User: How can a small protein grip a flat β-sheet where polar threonines and serines lie among aromatic rings? That is the problem posed by this site on the VPLPA-CTERM sorting domain-containing protein from Paenirhodobacter sp.

Target: MKSLTAAVVMIGLMSGGAQAATVFADNFDADRTGAKRDFDRFLQFTVSDGTVDYMRQGTYKLSCAGGKGGCVDLDGSTLDAGVMTSTAFALTKGATYTINFDLAGNGRVKSSDSVSFGITGGLFDGAVNAIAWNQLFQTYTYSFVAARTGRESFFIGTEGGDYFGPLLDNVLISESNVPTAAPELPSVPLPATLPLLAGGIAAAGLLRRRKS

Starting minibinder: MTTTFDYTYKGKKPEDRVPIRATLDDEGNSFLMMIPPQSLKDKQAEIMSDFIRKVEDYIKEKSKEDPNSEEVQRARAILSFLYAVREIFRANQ

Folding the sequences together gives this model.
Amino acid sequence: MKSLTAAVVMIGLMSGGAQAATVFADNFDADRTGAKRDFDRFLQFTVSDGTVDYMRQGTYKLSCAGGKGGCVDLDGSTLDAGVMTSTAFALTKGATYTINFDLAGNGRVKSSDSVSFGITGGLFDGAVNAIAWNQLFQTYTYSFVAARTGRESFFIGTEGGDYFGPLLDNVLISESNVPTAAPELPSVPLPATLPLLAGGIAAAGLLRRRKS
Amino acid sequence: MTTTFDYTYKGKKPEDRVPIRATLDDEGNSFLMMIPPQSLKDKQAEIMSDFIRKVEDYIKEKSKEDPNSEEVQRARAILSFLYAVREIFRANQ
Repeated sequence: MKSLTAAVVMIGLMSGGAQAATVFADNFDADRTGAKRDFDRFLQFTVSDGTVDYMRQGTYKLSCAGGKGGCVDLDGSTLDAGVMTSTAFALTKGATYTINFDLAGNGRVKSSDSVSFGITGGLFDGAVNAIAWNQLFQTYTYSFVAARTGRESFFIGTEGGDYFGPLLDNVLISESNVPTAAPELPSVPLPATLPLLAGGIAAAGLLRRRKS
Repeated sequence: MTTTFDYTYKGKKPEDRVPIRATLDDEGNSFLMMIPPQSLKDKQAEIMSDFIRKVEDYIKEKSKEDPNSEEVQRARAILSFLYAVREIFRANQ
């Protein structure tokens, strides 16, 4: 049995249960039976500042994650790519959260794309840069400790305007109730060996400080 | 000052590579980045356990030099964060 959002409903058992729960999930399968350009009637997202396209498996001969269901082209059929913002969910200060989403390249034109995403209220901001046009779906996983309690949303959008955005699928945000205490020690830098995604991690830390 | 652990999990196939980075920034905030290919999406908890062992080994080795060093204490803070993340992965699999 899959227990995506039922962990709270399905009374947790210490021997068989995990200490984490889903706080938001959307696989984009239920939004519409067919594809639709410039779609803005998602069940769990609003679209602002431009447009996105709703896709089904096989649209433009492209695949959604897992080769089935629905997904989103983050650059719609207008000049401006839209920003997707989810319905709100509760965060608890000190709890650990994991953001998951799947991204694939645009699959149609040989240009790379970039995506900005985060949690509203300055709680997390990140970017995925230089997504190759022919990249197959990969799962992007980011974790953070919430700096405050409140209701916030996940947002994501591309820097597009060429009608061909990266494909988004399977948004999942999870909470662990095991608190993580921040250390008080001074930092000691270690040699960096992975330049590929360094911007996302550094940007997330800096963006959380800019909230004020 | 920022403390960073970089690790690439290597599966059996050449494409089964998972870059992982855990960071503790100068304000004490912890962050993780992890990008599994679809073939390994359901193995994130196992992959995290492998990374956790690397951090535990680092702590053991550095503790021989100075168990109260800043490097050891910051690595322990990152380790606590990684345990919480692994619990999320276990719940989602």

Reply: Such a surface offers backbone hydrogen bonds along its edge and side-chain packing across its face. Every structure and binding verdict here comes from computation, not measurement.

User: The first design changes the binder's M to I at position 34 and A to W at position 91. M34, in strand 3, pairs backbones with target T141; A91, in helix 2, touches target A20. Should it bind worse than the start?

Reply: No, predicted binding is about the same, so the start remains the running best. I34 keeps the pairing and packs against T141, and W91 also reaches target A21, without evident benefit.

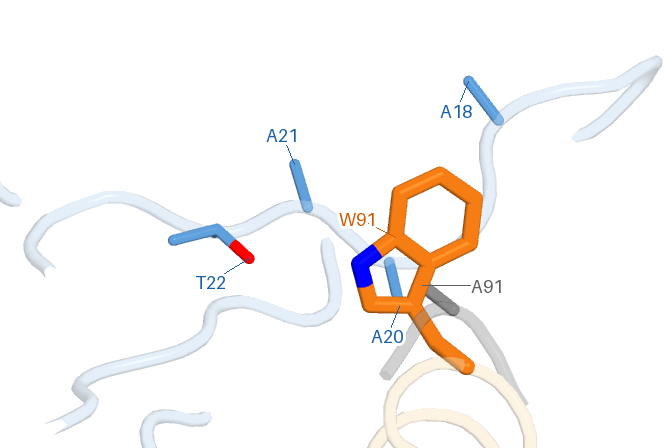
A to W at position 91 near target A20 and A21, with the old side chain gray, the new orange and target residues blue. Dashes in these pictures mark polar contacts in a single prediction; some don't hold up in repeat predictions, and the text doesn't count them.

User: Does affinity improve with F to K at position 31 and V to T at position 85? F31 lies against target F124 and F144, and V85 against target S143.

Reply: Yes, predicted affinity improves, making this the running best. The pose shifts, K31 retains only F124, and T85 adds a hydrogen bond to S143. That bond may help, but neither substitution is tested alone.

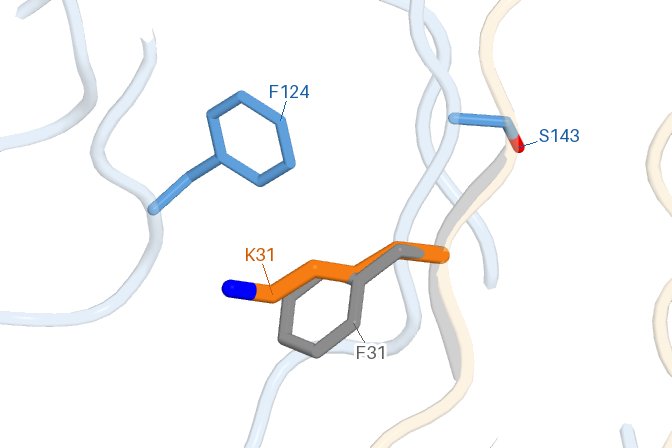
F to K at position 31 near target F124 and S143, with the old binder overlaid on the new pose.

User: Tighter, looser or the same for V to F at position 72 and T to W at position 85? V72 has no stable contact; T85 bonds to target S143.

Reply: Far looser, as modelled, with no reliable pose. Tryptophan is probably too bulky where helix 2 meets the sheet.

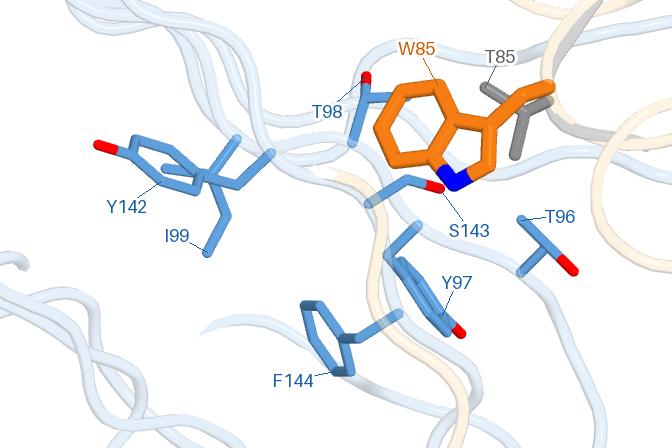
T to W at position 85, overlaid on the earlier pose near target T98 and S143.

User: Is binding worse with D to S at position 6, D to K at position 57 and T to L at position 85? Only T85 contacts the target, at S143.

Reply: Yes, it is predicted to be much worse, and the binder's placement is uncertain. Position 85 may again be crowded, though the charge changes could also matter.

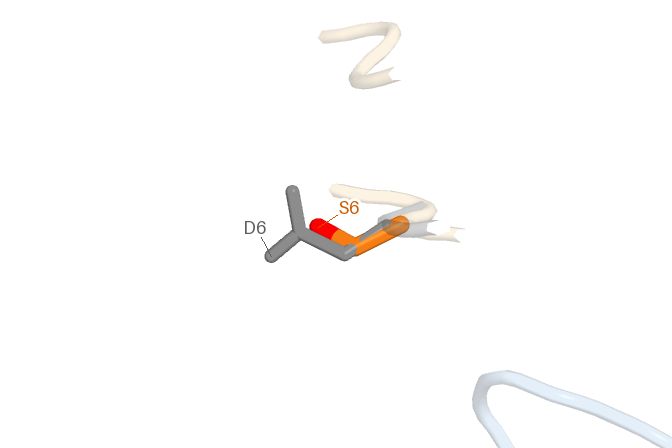
D to S at position 6, overlaid on the earlier pose, with no target residue nearby.

User: Do L to I at position 32, A to R at position 77 and E to R at position 87 improve affinity? L32 pairs backbones with target S143, E87 touches target V178, and A77 has no steady partner.

Reply: No, computed affinity drops sharply. With no dependable complex to inspect, the cause stays unresolved.

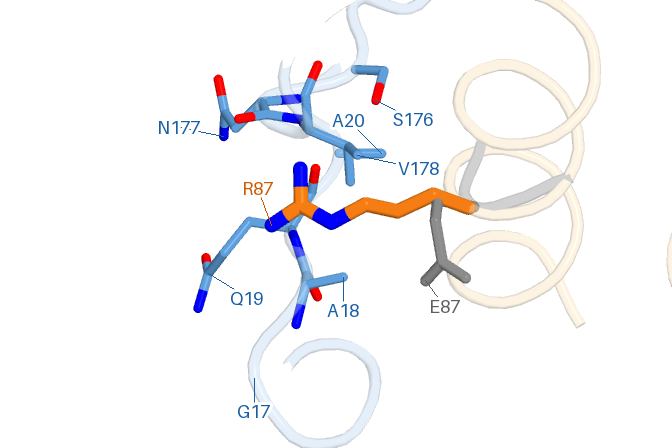
E to R at position 87, overlaid on the earlier pose near target Q19 and V178.

User: What is the verdict on K to E at position 60, R to K at position 76 and T to V at position 85? Of these helix residues, only T85 engages the target, at S143.

Reply: Much looser in the prediction, with no trustworthy pose. Valine cannot make threonine's hydrogen bond, but the charge reversal at position 60 is also a suspect.

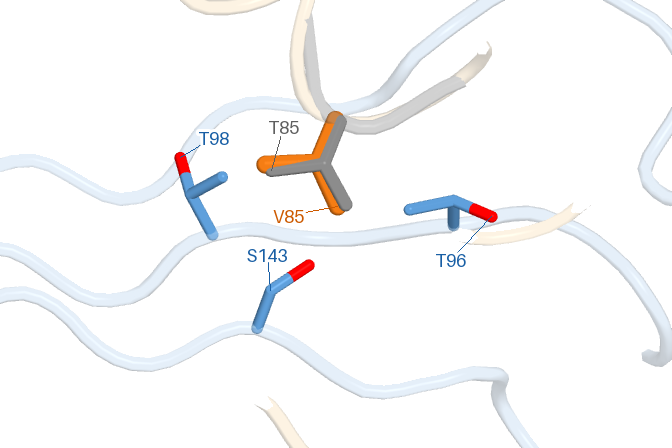
T to V at position 85, overlaid on the earlier pose near target T96, T98 and S143.

User: Should Q to Y at position 38, R to K at position 76 and T to V at position 85 weaken binding? Loop residue Q38 grazes target F137 and T139; R76 and T85 sit as before.

Reply: No, this design is predicted to bind far better and becomes the running best. Y38 nestles against target A65, G66, D102 and F137, pairing backbones with F137, while binder P36 gains a backbone bond to target T139. V85 still touches S143, and K76 has no steady contact.

The previous design shares the other two substitutions, so tyrosine is the likely source of the gain, perhaps because its broad ring anchors the loop along the sheet's edge. The T85 hydrogen bond appears dispensable here.

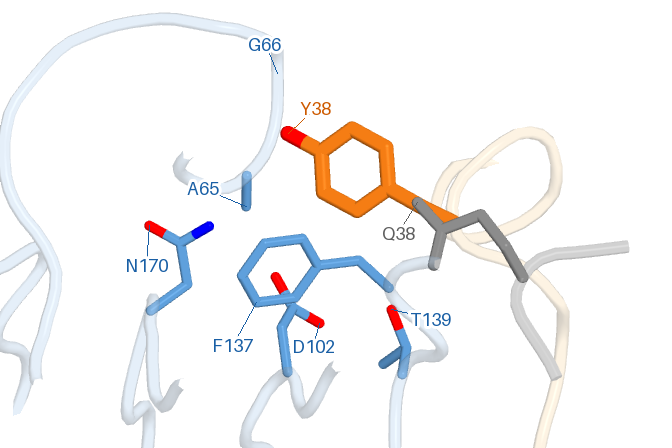
Q to Y at position 38 among target A65, G66, D102 and F137.

User: Does affinity rise with P to V at position 36 and E to D at position 70? P36 bonds to and rests on target T139; E70 has no stable contact.

Reply: No, expected affinity holds steady, and neither substitution is kept. V36 preserves the backbone bond, which may be what matters, although it and binder K41 stop packing against T139. D70 meets target L194.

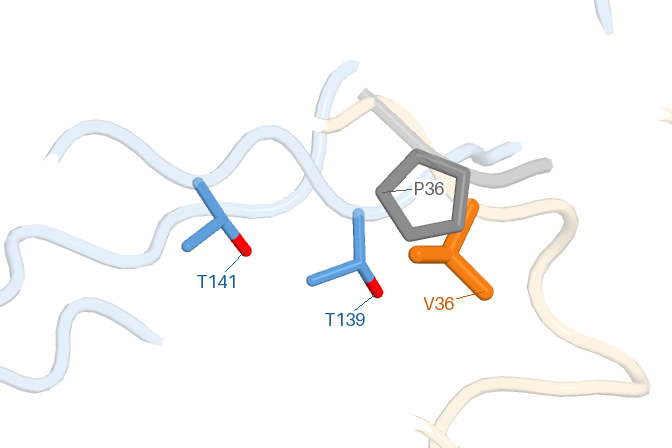
P to V at position 36 beside target T139 and T141.

User: Tighter, looser or unchanged with F to I at position 5 and L to W at position 32? F5 touches target L197; L32 pairs with target S143.

Reply: Far looser, by prediction. The pose shifts, yet W32 keeps its S143 contacts, I5 meets target I201, and binder Q44 gains a bond to target N100. These contacts do not explain the loss.

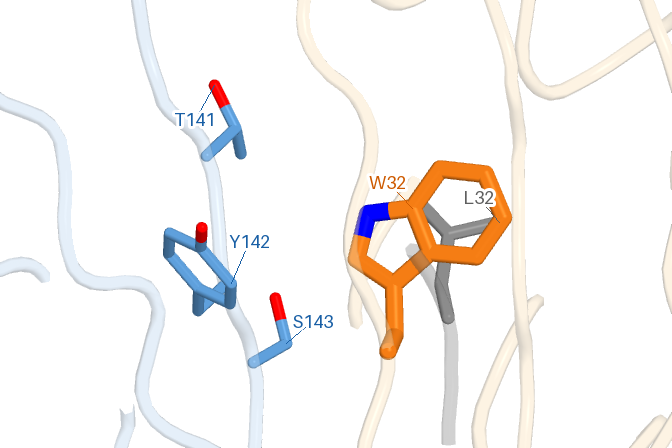
L to W at position 32 beside target T141, Y142 and S143.

User: Is binding worse with F to Y at position 5, R to Q at position 21 and M to N at position 34? F5 touches target L197, R21 lies near the like-charged target R208 and R209, and M34 bonds to target T141.

Reply: Yes, modelled binding is far worse, with no credible pose. Any relief of repulsion seems outweighed, possibly because asparagine suits strands poorly.

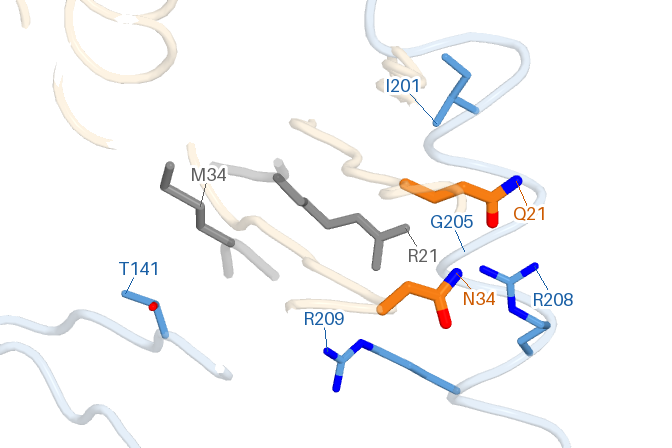
M to N at position 34 and R to Q at position 21, overlaid on the earlier pose near target T141, R208 and R209.

User: Do K to E at position 31, Y to H at position 38 and F to Q at position 81 improve affinity? K31 touches target F124, Y38 occupies the patch around target F137, and F81 covers target T96, S143, F144 and V145.

Reply: No, predicted affinity falls steeply. E31 keeps F124, but H38 only skims F137, and binder P36 loses its backbone bond. Q81 bonds to S143 and touches V145, giving up T96 and F144. Reduced aromatic packing at both sites plausibly contributes.

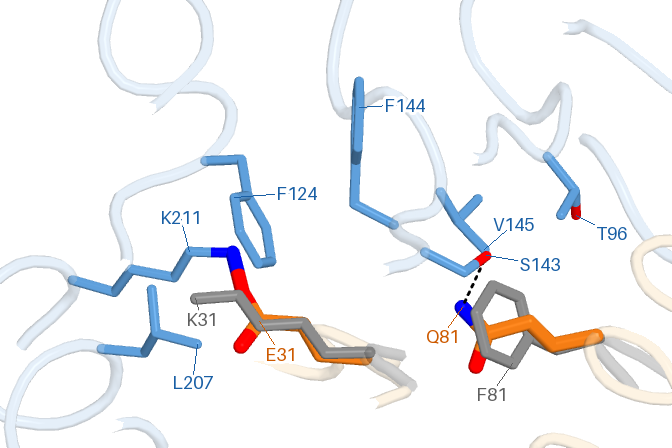
F to Q at position 81 and K to E at position 31 near target F124, S143 and V145, with the old binder overlaid on the new pose.

User: What is the verdict on E to D at position 70 and Q to K at position 73? Neither helix 2 residue has a steady target contact.

Reply: Tighter, as computed, so both join the running best. D70 rests against target P186, and K73 just brushes target E184. Charge attraction might help, but that contact is marginal and neither substitution is isolated.

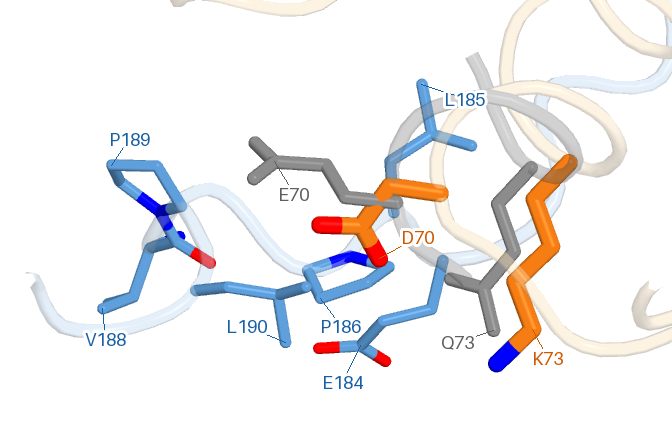
E to D at position 70 and Q to K at position 73 near target E184 and P186.

User: Should P to D at position 37, Q to H at position 44 and E to L at position 87 weaken binding? P37 grazes target F137 and Q138, Q44 hydrogen-bonds to target T141, and E87 skims target Q19, A20 and S176.

Reply: Yes, predicted binding is much weaker, in a different pose. L87 meets target A18, Q19 and V178, while D37 and H44 have no stable partners. Losing the glutamine's bond may be part of the cost.

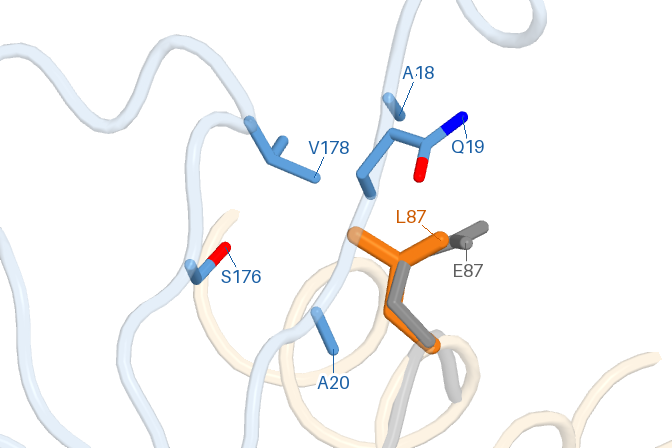
E to L at position 87 near target A18, Q19 and V178, with the old binder overlaid on the new pose.

User: Does affinity improve with L to Q at position 24 and P to R at position 37? L24, in strand 2, has no steady contact; P37 lightly touches target F137 and Q138.

Reply: No, modelled affinity drops greatly, and neither new residue holds the target. Both designs replacing P37 fare poorly, suggesting that its rigidity shapes the loop, though Q24 could also disturb the fold.

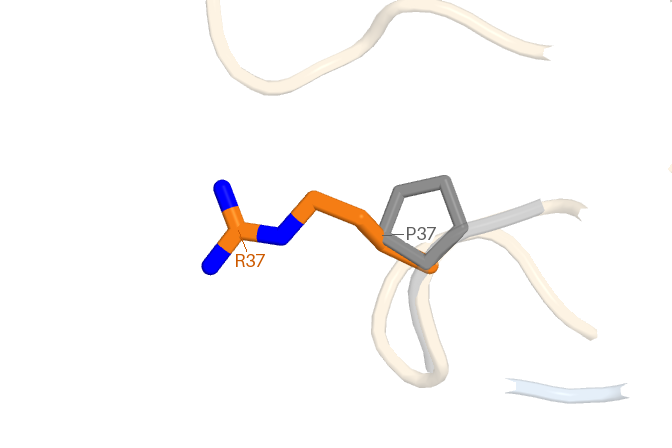
P to R at position 37, with the old binder overlaid on the new pose and no target residue nearby.

User: Tighter, looser or the same for L to A at position 32 and Y to P at position 38? L32 lies along target S143; Y38 holds the patch around target F137.

Reply: Far looser, the prediction says. A32 keeps only its backbone bond, P38 scarcely reaches F137, and binder P36 loses its bond, although binder S30 gains one to target V145. Proline lacks both an aromatic ring and a backbone NH, which probably loosens the loop's hold.

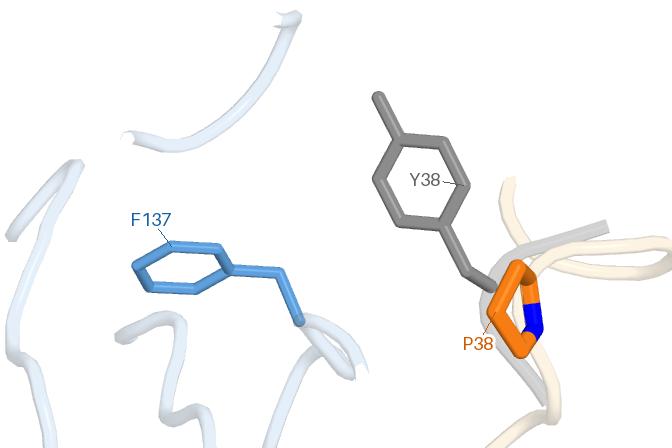
Y to P at position 38 near target F137, with the old binder overlaid on the new pose.

User: Is binding worse with D to L at position 70 and I to R at position 88? D70 touches target P186; I88 sits among target A20, T96 to T98 and S174 to S176.

Reply: Yes, expected binding is far worse, with no reliable placement. A long, charged arginine probably fits poorly in isoleucine's snug site, though L70 may contribute.

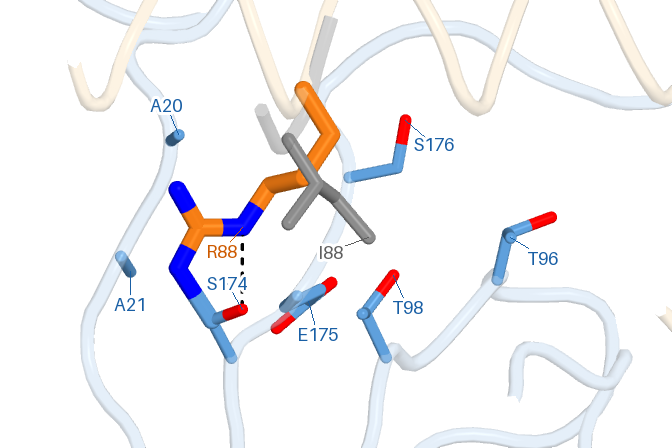
I to R at position 88 near target A20, T96, T98 and S174.

User: Which design is best overall?

Reply: The one carrying K31, Y38, D70, K73 and K76, with position 85 back to valine. It is predicted to bind far better than the start, with a confidently modelled interface.

Final sequence: MTTTFDYTYKGKKPEDRVPIRATLDDEGNSKLMMIPPYSLKDKQAEIMSDFIRKVEDYIKEKSKEDPNSDEVKRAKAILSFLYAVREIFRANQ

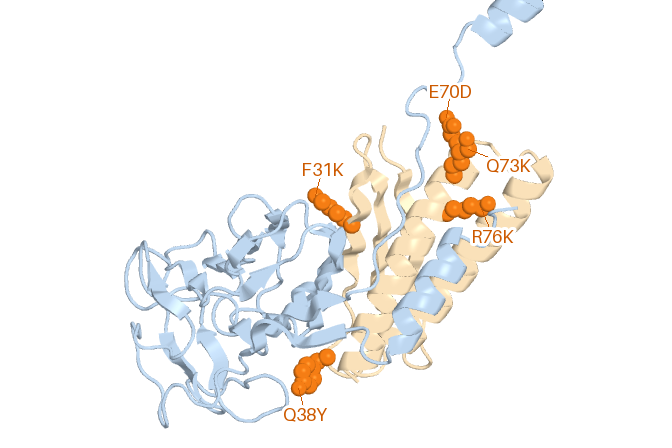
The final complex, with the target pale blue, the binder pale orange and side chains that differ from the start as orange spheres.

User: What does this target want from a binder?

Reply: The predictions favor a strand and loop that pair the backbones of binder positions 32, 34, 36 and 38 with target S143, T141, T139 and F137. They favor leucine at 32, proline at 37 and, most clearly, tyrosine at 38. Binder K41 adds a salt bridge to target D102, and Q44 a hydrogen bond to target T141. Helix 2 covers the sheet with an aromatic F81, a small valine or threonine at 85 and a hydrophobic I88.

They disfavor bulk at 85, arginine at 88, asparagine at 34, and losing the rings at 37, 38 or 81. Each of these warnings is an inference from substitutions made in combination.